Q: A tryptophan sits among the arginines and threonines of a mostly helical site on a phage integrase SAM-like domain-containing protein from Bacillaceae. This target has the sequence: MRKGTRKHGRVTAARKITESFTMTEMFERFMWFKNSEGLAPRTNEEYQLHFQWLLDFLAQDLSKEQMTLDVFLEWIDFMLNDKGLQPTTVNIRVRTIRAFLRWCYLEKLIDEPVHERFKPMKRSIY

The starting design, a helical minibinder of 87 residues, is: DEEMERTLRRLAQFFEGEEDVFEDMYLAVQGGDTEALKIWASMLAGHPEFTEQDFQNFLSVLLSSGNKEAAATLRRRYAEQVAAQAQ

Modelled complex:
């Protein structure tokens, strides 16, 4: 065969090395990682729902260059002000997405530690 | 209540690396934030390190604070997890 026995695997590996994943592709890999940690299907469904709500807000997938601080700040503002979600609910969703972004940075799928640039709303019990 | 705080601090450890989870849980219990509590109940009940003692402790906190709907969700999700593990 002119392309060699590893053409499909080589092209796939070259794509992963030289082409960036979309945010949705990154999330699929993240869920594969979380599943390998032994999380129950119900827990994984919560992560999937939180990610889907982010995609609903964006109305499109993102490249790694589009995964910017401003996007996530606009998302938080939308949840608080347009949807009127309680701060605790917003924080749960923010934590899920920050965990995903942290993993993306550690796996070198994105170049910037965006997850460090926004945080759940600070709440005090004292 | 020291027992509630200890329970919630233990449960917050399941979200390692996330900030202020304990504080949010504490406020949600005190304020009766049913939606948030049901979400945590679902996520915790499915966690491989969530023990029966963790279940009993969280259930006690929810019932004693009047969070009946979240308690029912925790019971249901934990029963589903136990049934799945018995297969």
């Amino acid at each position: 065969m002119r392309k060699g026995t590893r053409k499909h695997g080589r092209v796939t590996a070259a794509r992963k090395i030289t082409e960036s994943f979309t945010m949705t592709e990154m999330f699929e890999r993240f869920m594969w990682f979380k599943n390998s940690e032994g999380l129950a299907p119900r827990t994984n469904e919560e992560y999937q729902l939180h990610f889907q709500w982010l995609l609903d807000f964006l109305a499109q997938d993102l490249s790694k260059e589009q995964m910017t601080l401003d996007v996530f700040l606009e998302w938080i503002d939308f949840m608080l002000n347009d949807k009127g979600l309680q701060p605790t609910t917003v924080n749960i969703r923010v934590r899920t997405i920050r965990a995903f972004l942290r993993w993306c940075y550690l796996e070198k799928l994105i170049d910037e530690p965006v997850h460090e640039r926004f945080k759940p709303m600070k709440r005090s019990i004292y | 209540d020291e027992e509630m705080e200890r329970t919630l601090r233990r449960l917050a450890q399941f979200f390692e690396g996330e900030e202020d989870v304990f504080e949010d849980m504490y406020l949600a219990v005190q304020g009766g934030d049913t939606e948030a509590l049901k979400i945590w109940a679902s996520m915790l009940a499915g966690h491989p390190e969530f023990t029966e003692q963790d279940f009993q402790n969280f259930l006690s906190v929810l019932l004693s604070s009047g969070n009946k709907e979240a308690a029912a969700t925790l019971r249901r999700r934990y029963a589903e997890q136990v049934a799945a593990q018995a297969q």

What kind of evidence is there on how they fit together?

A: Every structure and binding outcome here comes from computation, not measurement. Each mutant of the binder is built on the current lead, the best design so far, and compared with it.

Q: What do R9H and E18Q do to the starting design?

A: They are predicted to leave binding about the same, so neither is kept. Binder Arg9 only grazes target Tyr126, and His9 has no lasting contact. Gln18 still rests against target Arg95 but, being neutral, loses Glu18's salt bridges to target Arg98 and Arg102, which suggests those bridges are dispensable.

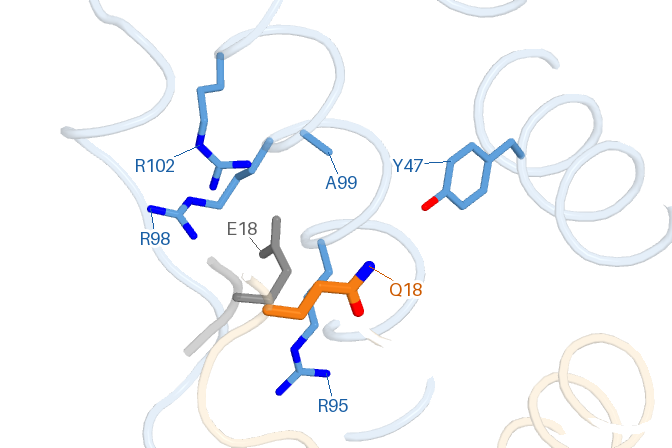
E18Q near target Arg95, Arg98 and Arg102, with the old side chain gray, the new one orange and target residues blue. In every panel, a dashed line is a polar contact in that particular model; the description keeps to bonds found in a majority of the models.

Q: How about I39E with N57S?

A: This pair is predicted to strengthen binding greatly, and the mutant becomes the current lead. In binder helix 3, Ile39 lies against target Ile92, whereas Glu39 hydrogen-bonds to target His50 and forms a salt bridge with Arg93. Those partners may outweigh repulsion from nearby target Glu46. Position 57 makes no stable contact either way, though the two effects are not separated.

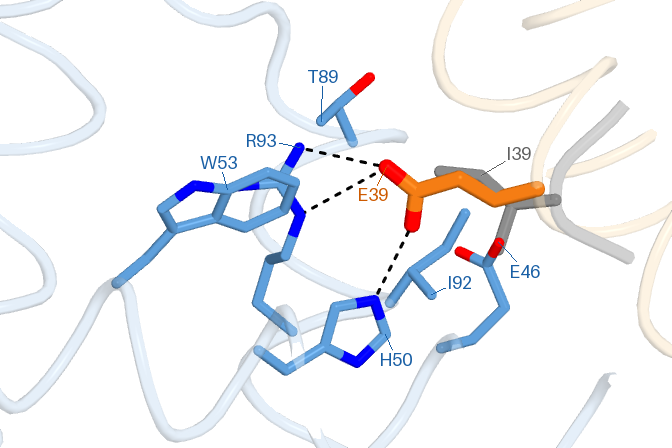
I39E among target Glu46, His50, Ile92 and Arg93.

Q: What happens with V21A, F22M and E80M?

A: Affinity is expected to fall sharply, so the current lead stays. In binder helix 2, the smaller Ala21 hardly reaches target Arg95, and Met22 loses Phe22's packing against target Ile125. In helix 5, Met80 touches target Arg42 but cannot keep Glu80's salt bridge. Any of these losses could matter.

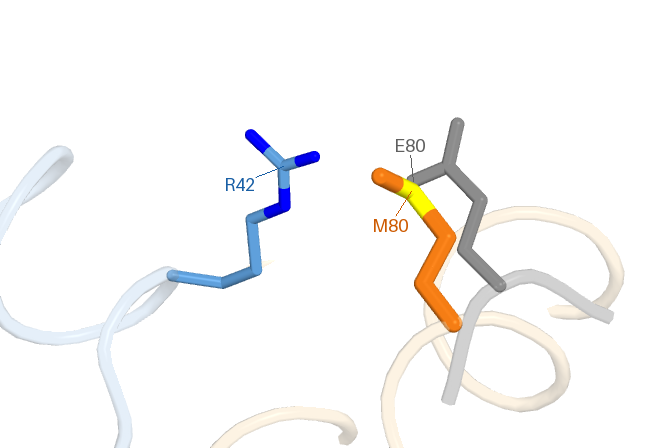
E80M beside target Arg42.

Q: And D33Q with M43A?

A: The mutant is predicted to bind far worse and is dropped. It has no reliable modelled placement, so only the old contacts offer clues. Asp33, in a binder loop, touches target Gln86 and hydrogen-bonds to Thr88 and Thr89, including the latter's backbone. Binder Met43 lies against target Thr43 and Glu46. Glutamine may be too long for that network, and alanine too small for that packing.

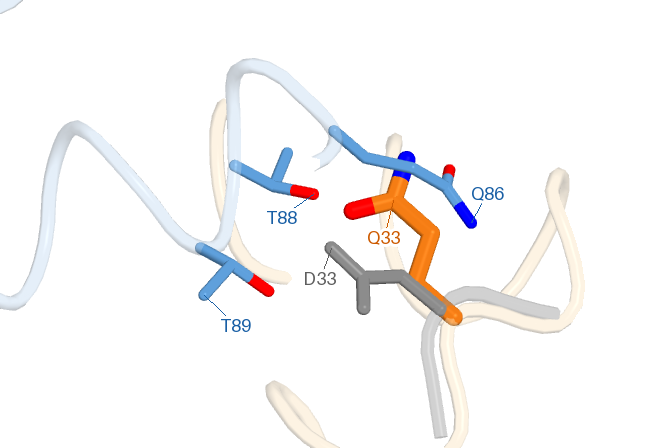
D33Q laid onto the earlier design's pose, with target Gln86, Thr88 and Thr89.

Q: What comes of A28V and E80D?

A: Together they are predicted to be very harmful, and neither is carried forward. Asp80 keeps the charge but, one carbon shorter, scarcely reaches target Arg42. Val28 touches target Thr88 as alanine does, yet its bulk may disturb the neighbours, since binder Asp33 loses its hold on target Gln86 and the Thr89 backbone.

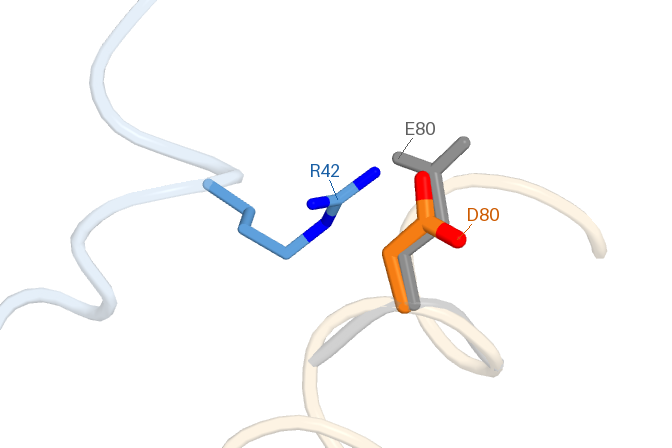
E80D beside target Arg42, with the old binder laid onto the new pose.

Q: What if E18R is combined with E39I?

A: Little change in affinity is expected, and the current lead stands. Arg18 gives up Glu18's contacts with target Arg95 and Arg102, while binder Glu16 picks up a bridge to Arg102. Ile39 trades the bonds to target His50 and Arg93 for packing against Glu46 and Ile92. The contacts leave it unclear why this reversal costs so little, a caution against crediting the earlier gain to Glu39 alone.

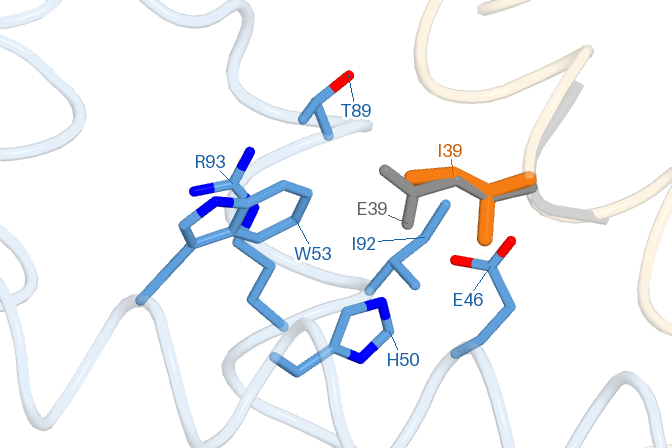
E39I among target Glu46, His50, Ile92 and Arg93.

Q: What does W40Y do?

A: It is expected to enhance affinity and joins the current lead. Both aromatic side chains sit against target Ile92 from binder helix 3. The smaller ring may fit more comfortably, but the contacts show no difference that explains the gain.

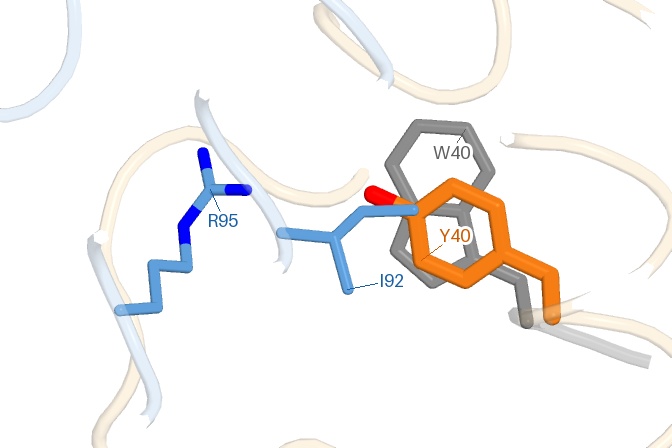
W40Y near target Ile92 and Arg95.

Q: How do M43F and E80Y fare?

A: They are predicted to weaken binding and are set aside. Phe43 keeps the contact with target Thr43 but shifts from Glu46 to Tyr47. Tyr80 leans on target Arg42 without pairing with its charge. Either change could be responsible, and new bridges from binder Glu18 to target Arg95 and Arg98 apparently fail to compensate.

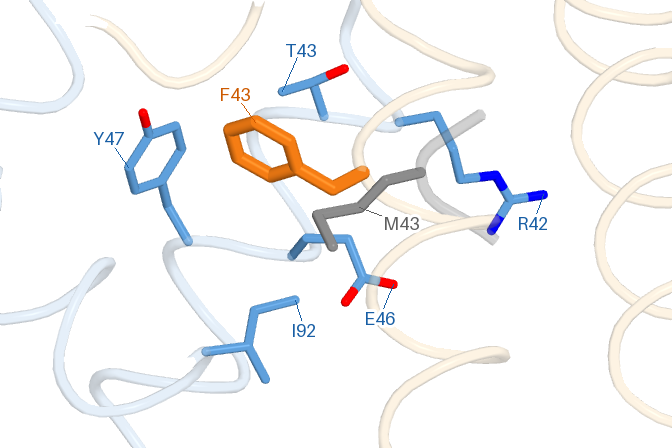
M43F near target Thr43, Glu46 and Tyr47.

Q: What about E23Y, D33L and G46D?

A: Much weaker binding is predicted, in a different pose, so the mutant is discarded. Binder position 23 moves from target Ile125 to Glu46 and Ile92. Leu33, whose side chain cannot hydrogen-bond, leaves target Thr88 and Thr89, and binder Asp46 loses glycine's faint contact around target Pro41. Losing the Asp33 network is a plausible cause of the move.

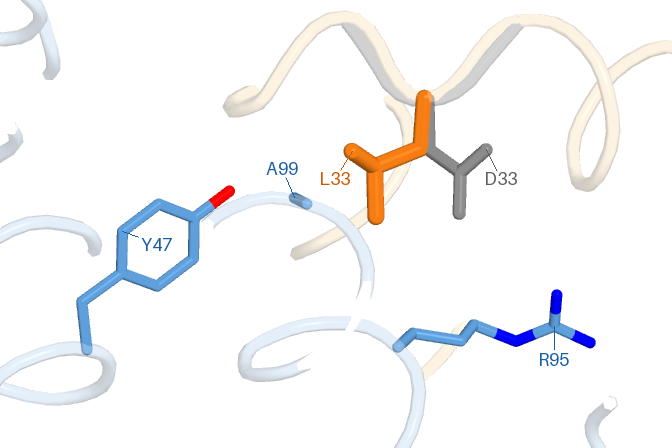
D33L with target Tyr47, Arg95 and Ala99, the old binder laid onto the new pose.

Q: And D24L together with G46R?

A: These are expected to reduce affinity severely and are not kept. No dependable pose emerges. In the current lead, Asp24 of helix 2 touches target Thr88, hydrogen-bonds to Asn91 and pairs with Arg95, and leucine can supply neither polar bond. Binder Arg46 may also bring unwelcome positive charge near target Arg42.

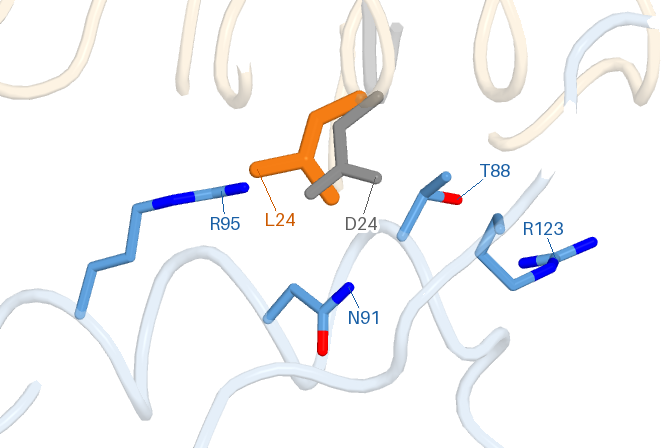
D24L laid onto the earlier design's pose, with target Thr88, Asn91, Arg95 and Arg123.

Q: What is the outcome for E18M, D24F and L27Q?

A: This mutant is also predicted to bind far worse, leaving the current lead in place. Its position on the target is uncertain. Phe24 cannot reproduce aspartate's polar bonds, Gln27 may suit target Arg123 and Ile125 less than the nonpolar leucine does, and Met18 replaces a residue resting on target Arg95. Their shares of the loss are unknown.

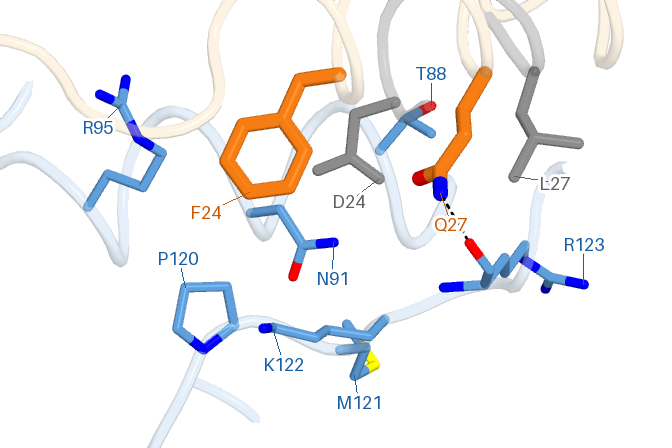
D24F and L27Q with target Thr88, Asn91, Arg95 and Arg123.

Q: Where do V21I and P48D lead?

A: The pair is predicted to be helpful, and both enter the current lead. Ile21 lies against target Arg95 as valine does, perhaps covering more of its hydrocarbon stem, and binder Glu18 gains a bridge to that arginine. In a binder loop, Pro48 only brushes target Ala40, and Asp48 has no regular partner. Neither substitution can be credited alone.

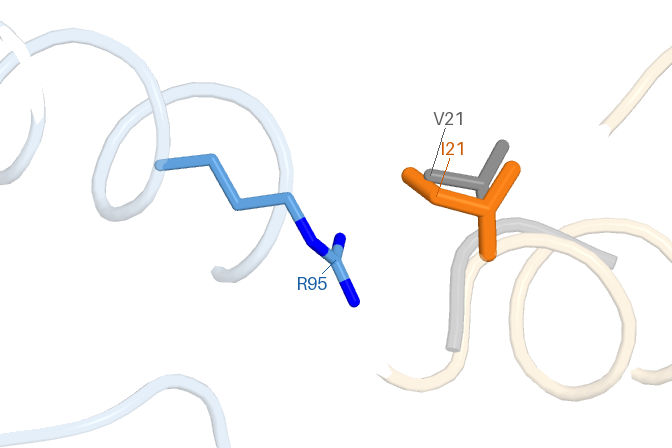
V21I beside target Arg95.

Q: What do Q56R and A84E change?

A: They are predicted to be harmless but bring no clear gain, so the current lead is unchanged. Position 56 in binder helix 4 makes no persistent contact. Glu84 in helix 5 adds a salt bridge to target Arg42, which may count for little because binder Glu80 already pairs with it.

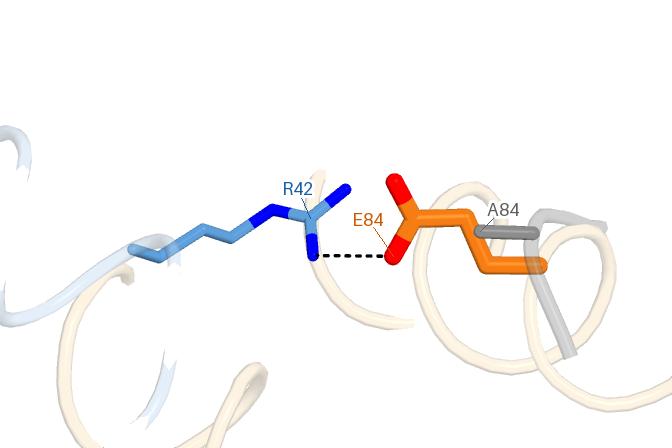
A84E beside target Arg42.

Q: And E18S, L63E and A84E together?

A: This combination is predicted to strengthen binding and becomes the current lead. Ser18 gives up Glu18's contacts with target Arg95, position 63 in helix 4 has no stable target contact, and Glu84 again pairs with target Arg42. Binder Glu23 also gains a bridge to target Lys122. As the previous mutant has Glu84 without a gain, the other substitutions may contribute indirectly.

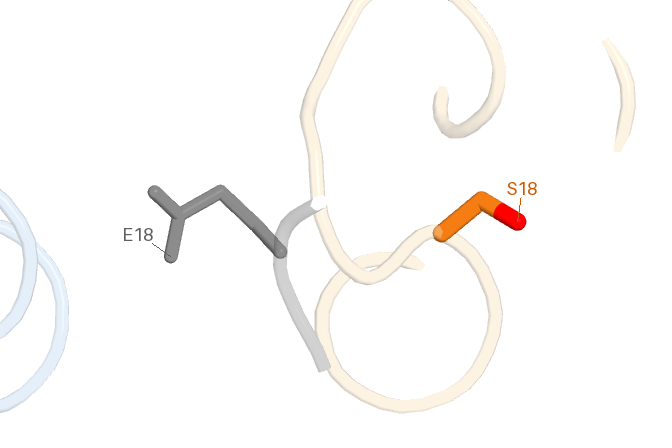
E18S, with the old binder laid onto the new pose and no target residue close enough to draw.

Q: What follows from D33N with E39I?

A: A large loss of affinity is expected, and both are rejected. The binder adopts another pose, with Asn33 off the target's threonines and Ile39 against target Leu73. Since Ile39 is tolerated in an earlier mutant, suspicion falls on Asn33. It matches aspartate in size, so the charge may be what sustains those hydrogen bonds.

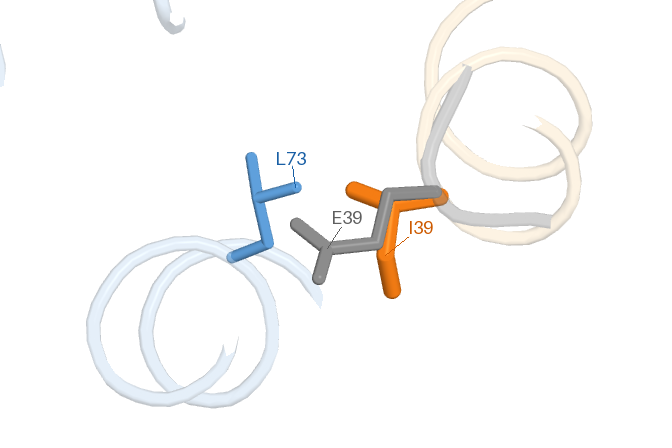
E39I with target Leu73, the old binder laid onto the new pose.

Q: How does the mutant with G31L and Y40M compare?

A: It is predicted to bind much worse and goes no further. Gly31 in binder helix 2 skims target Gln86, while Leu31 finds no steady partner. Met40 still touches target Ile92, but binder Asp20 and Glu23 lose their bridges to target Lys122. Losing either glycine's backbone freedom or the aromatic ring might shift the fit.

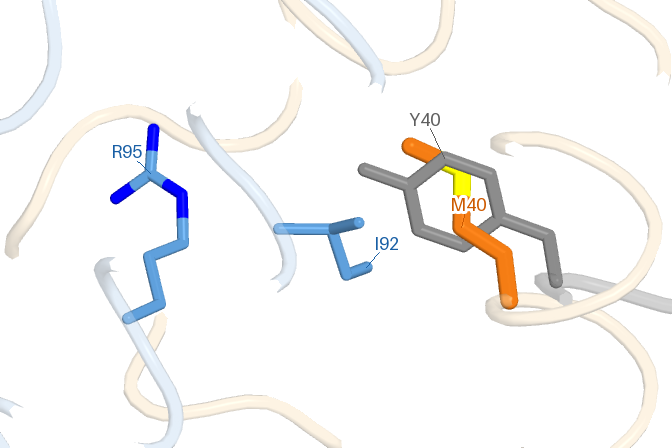
Y40M near target Ile92 and Arg95.

Q: What about T51S?

A: Predicted binding is essentially unchanged, and the current lead keeps Thr51. Neither side chain at this binder loop position consistently meets the target.

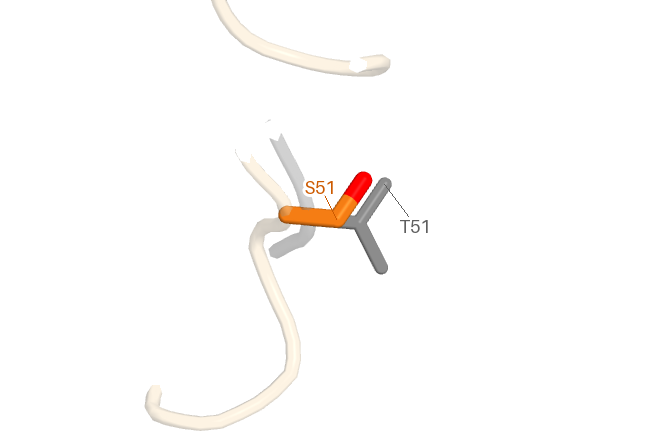
T51S, with no target residue close enough to draw.

Q: What do I21N, D24Q and E84D do?

A: They are predicted to weaken binding greatly, so none is retained. Asn21 has only a glancing contact with target Arg95. Gln24 keeps the hydrogen bond to target Asn91 but loses the Arg95 salt bridge. Asp84 still pairs with target Arg42, making the loosened grip on Arg95 the likelier explanation.

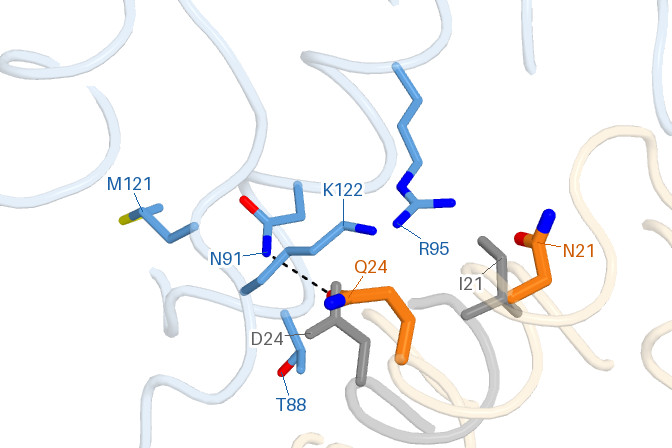
D24Q and I21N near target Thr88, Asn91 and Arg95.

Q: And E39M?

A: It is expected to reduce affinity, so Glu39 stays. Met39 nestles against target His50, Ile92 and the site's tryptophan, Trp53, but forfeits the hydrogen bond to His50 and the bridge to Arg93. With no other substitution involved, glutamate's polar bonds appear worth more here than methionine's packing.

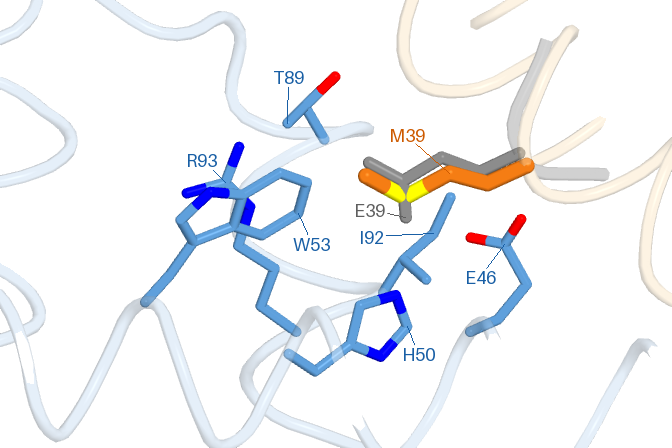
E39M among target His50, Trp53, Ile92 and Arg93.

Q: Which design comes out best overall?

A: The one carrying E18S, V21I, I39E, W40Y, P48D, N57S, L63E and A84E. It is predicted to bind far better than the start, with a confidently modelled interface. Its sequence is: DEEMERTLRRLAQFFEGSEDIFEDMYLAVQGGDTEALKEYASMLAGHDEFTEQDFQSFLSVLESSGNKEAAATLRRRYAEQVAEQAQ

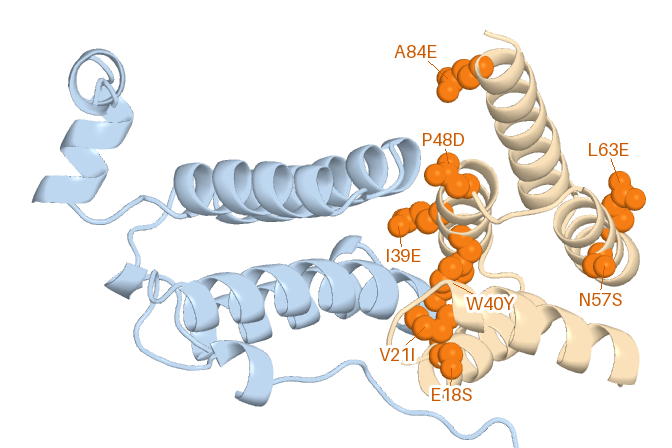
The whole final complex, with the target pale blue, the binder pale orange and side chains that differ from the start as orange spheres.

Q: What does this target want from a binder?

A: The predictions favor well-placed acidic side chains: binder Asp24 at target Asn91 and Arg95, Asp33 at target Thr88 and Thr89, and Glu80 at target Arg42, joined there by binder Glu84. Facing target His50 and Arg93, binder Glu39 is preferred to methionine, although isoleucine is tolerated in one combination.

Around these, they favor nonpolar packing: binder Ile21 on target Arg95, Phe22 and Leu27 on target Ile125, Tyr40 rather than tryptophan on target Ile92, and Met43 on target Thr43 and Glu46. Binder position 18 accepts varied side chains.

They disfavor replacing binder Asp24, Asp33 or Glu80, even with similar residues, though that evidence comes entirely from combined substitutions. The modelled pattern argues against trading a well-placed charge for extra packing, or shortening a side chain until it no longer reaches its partner.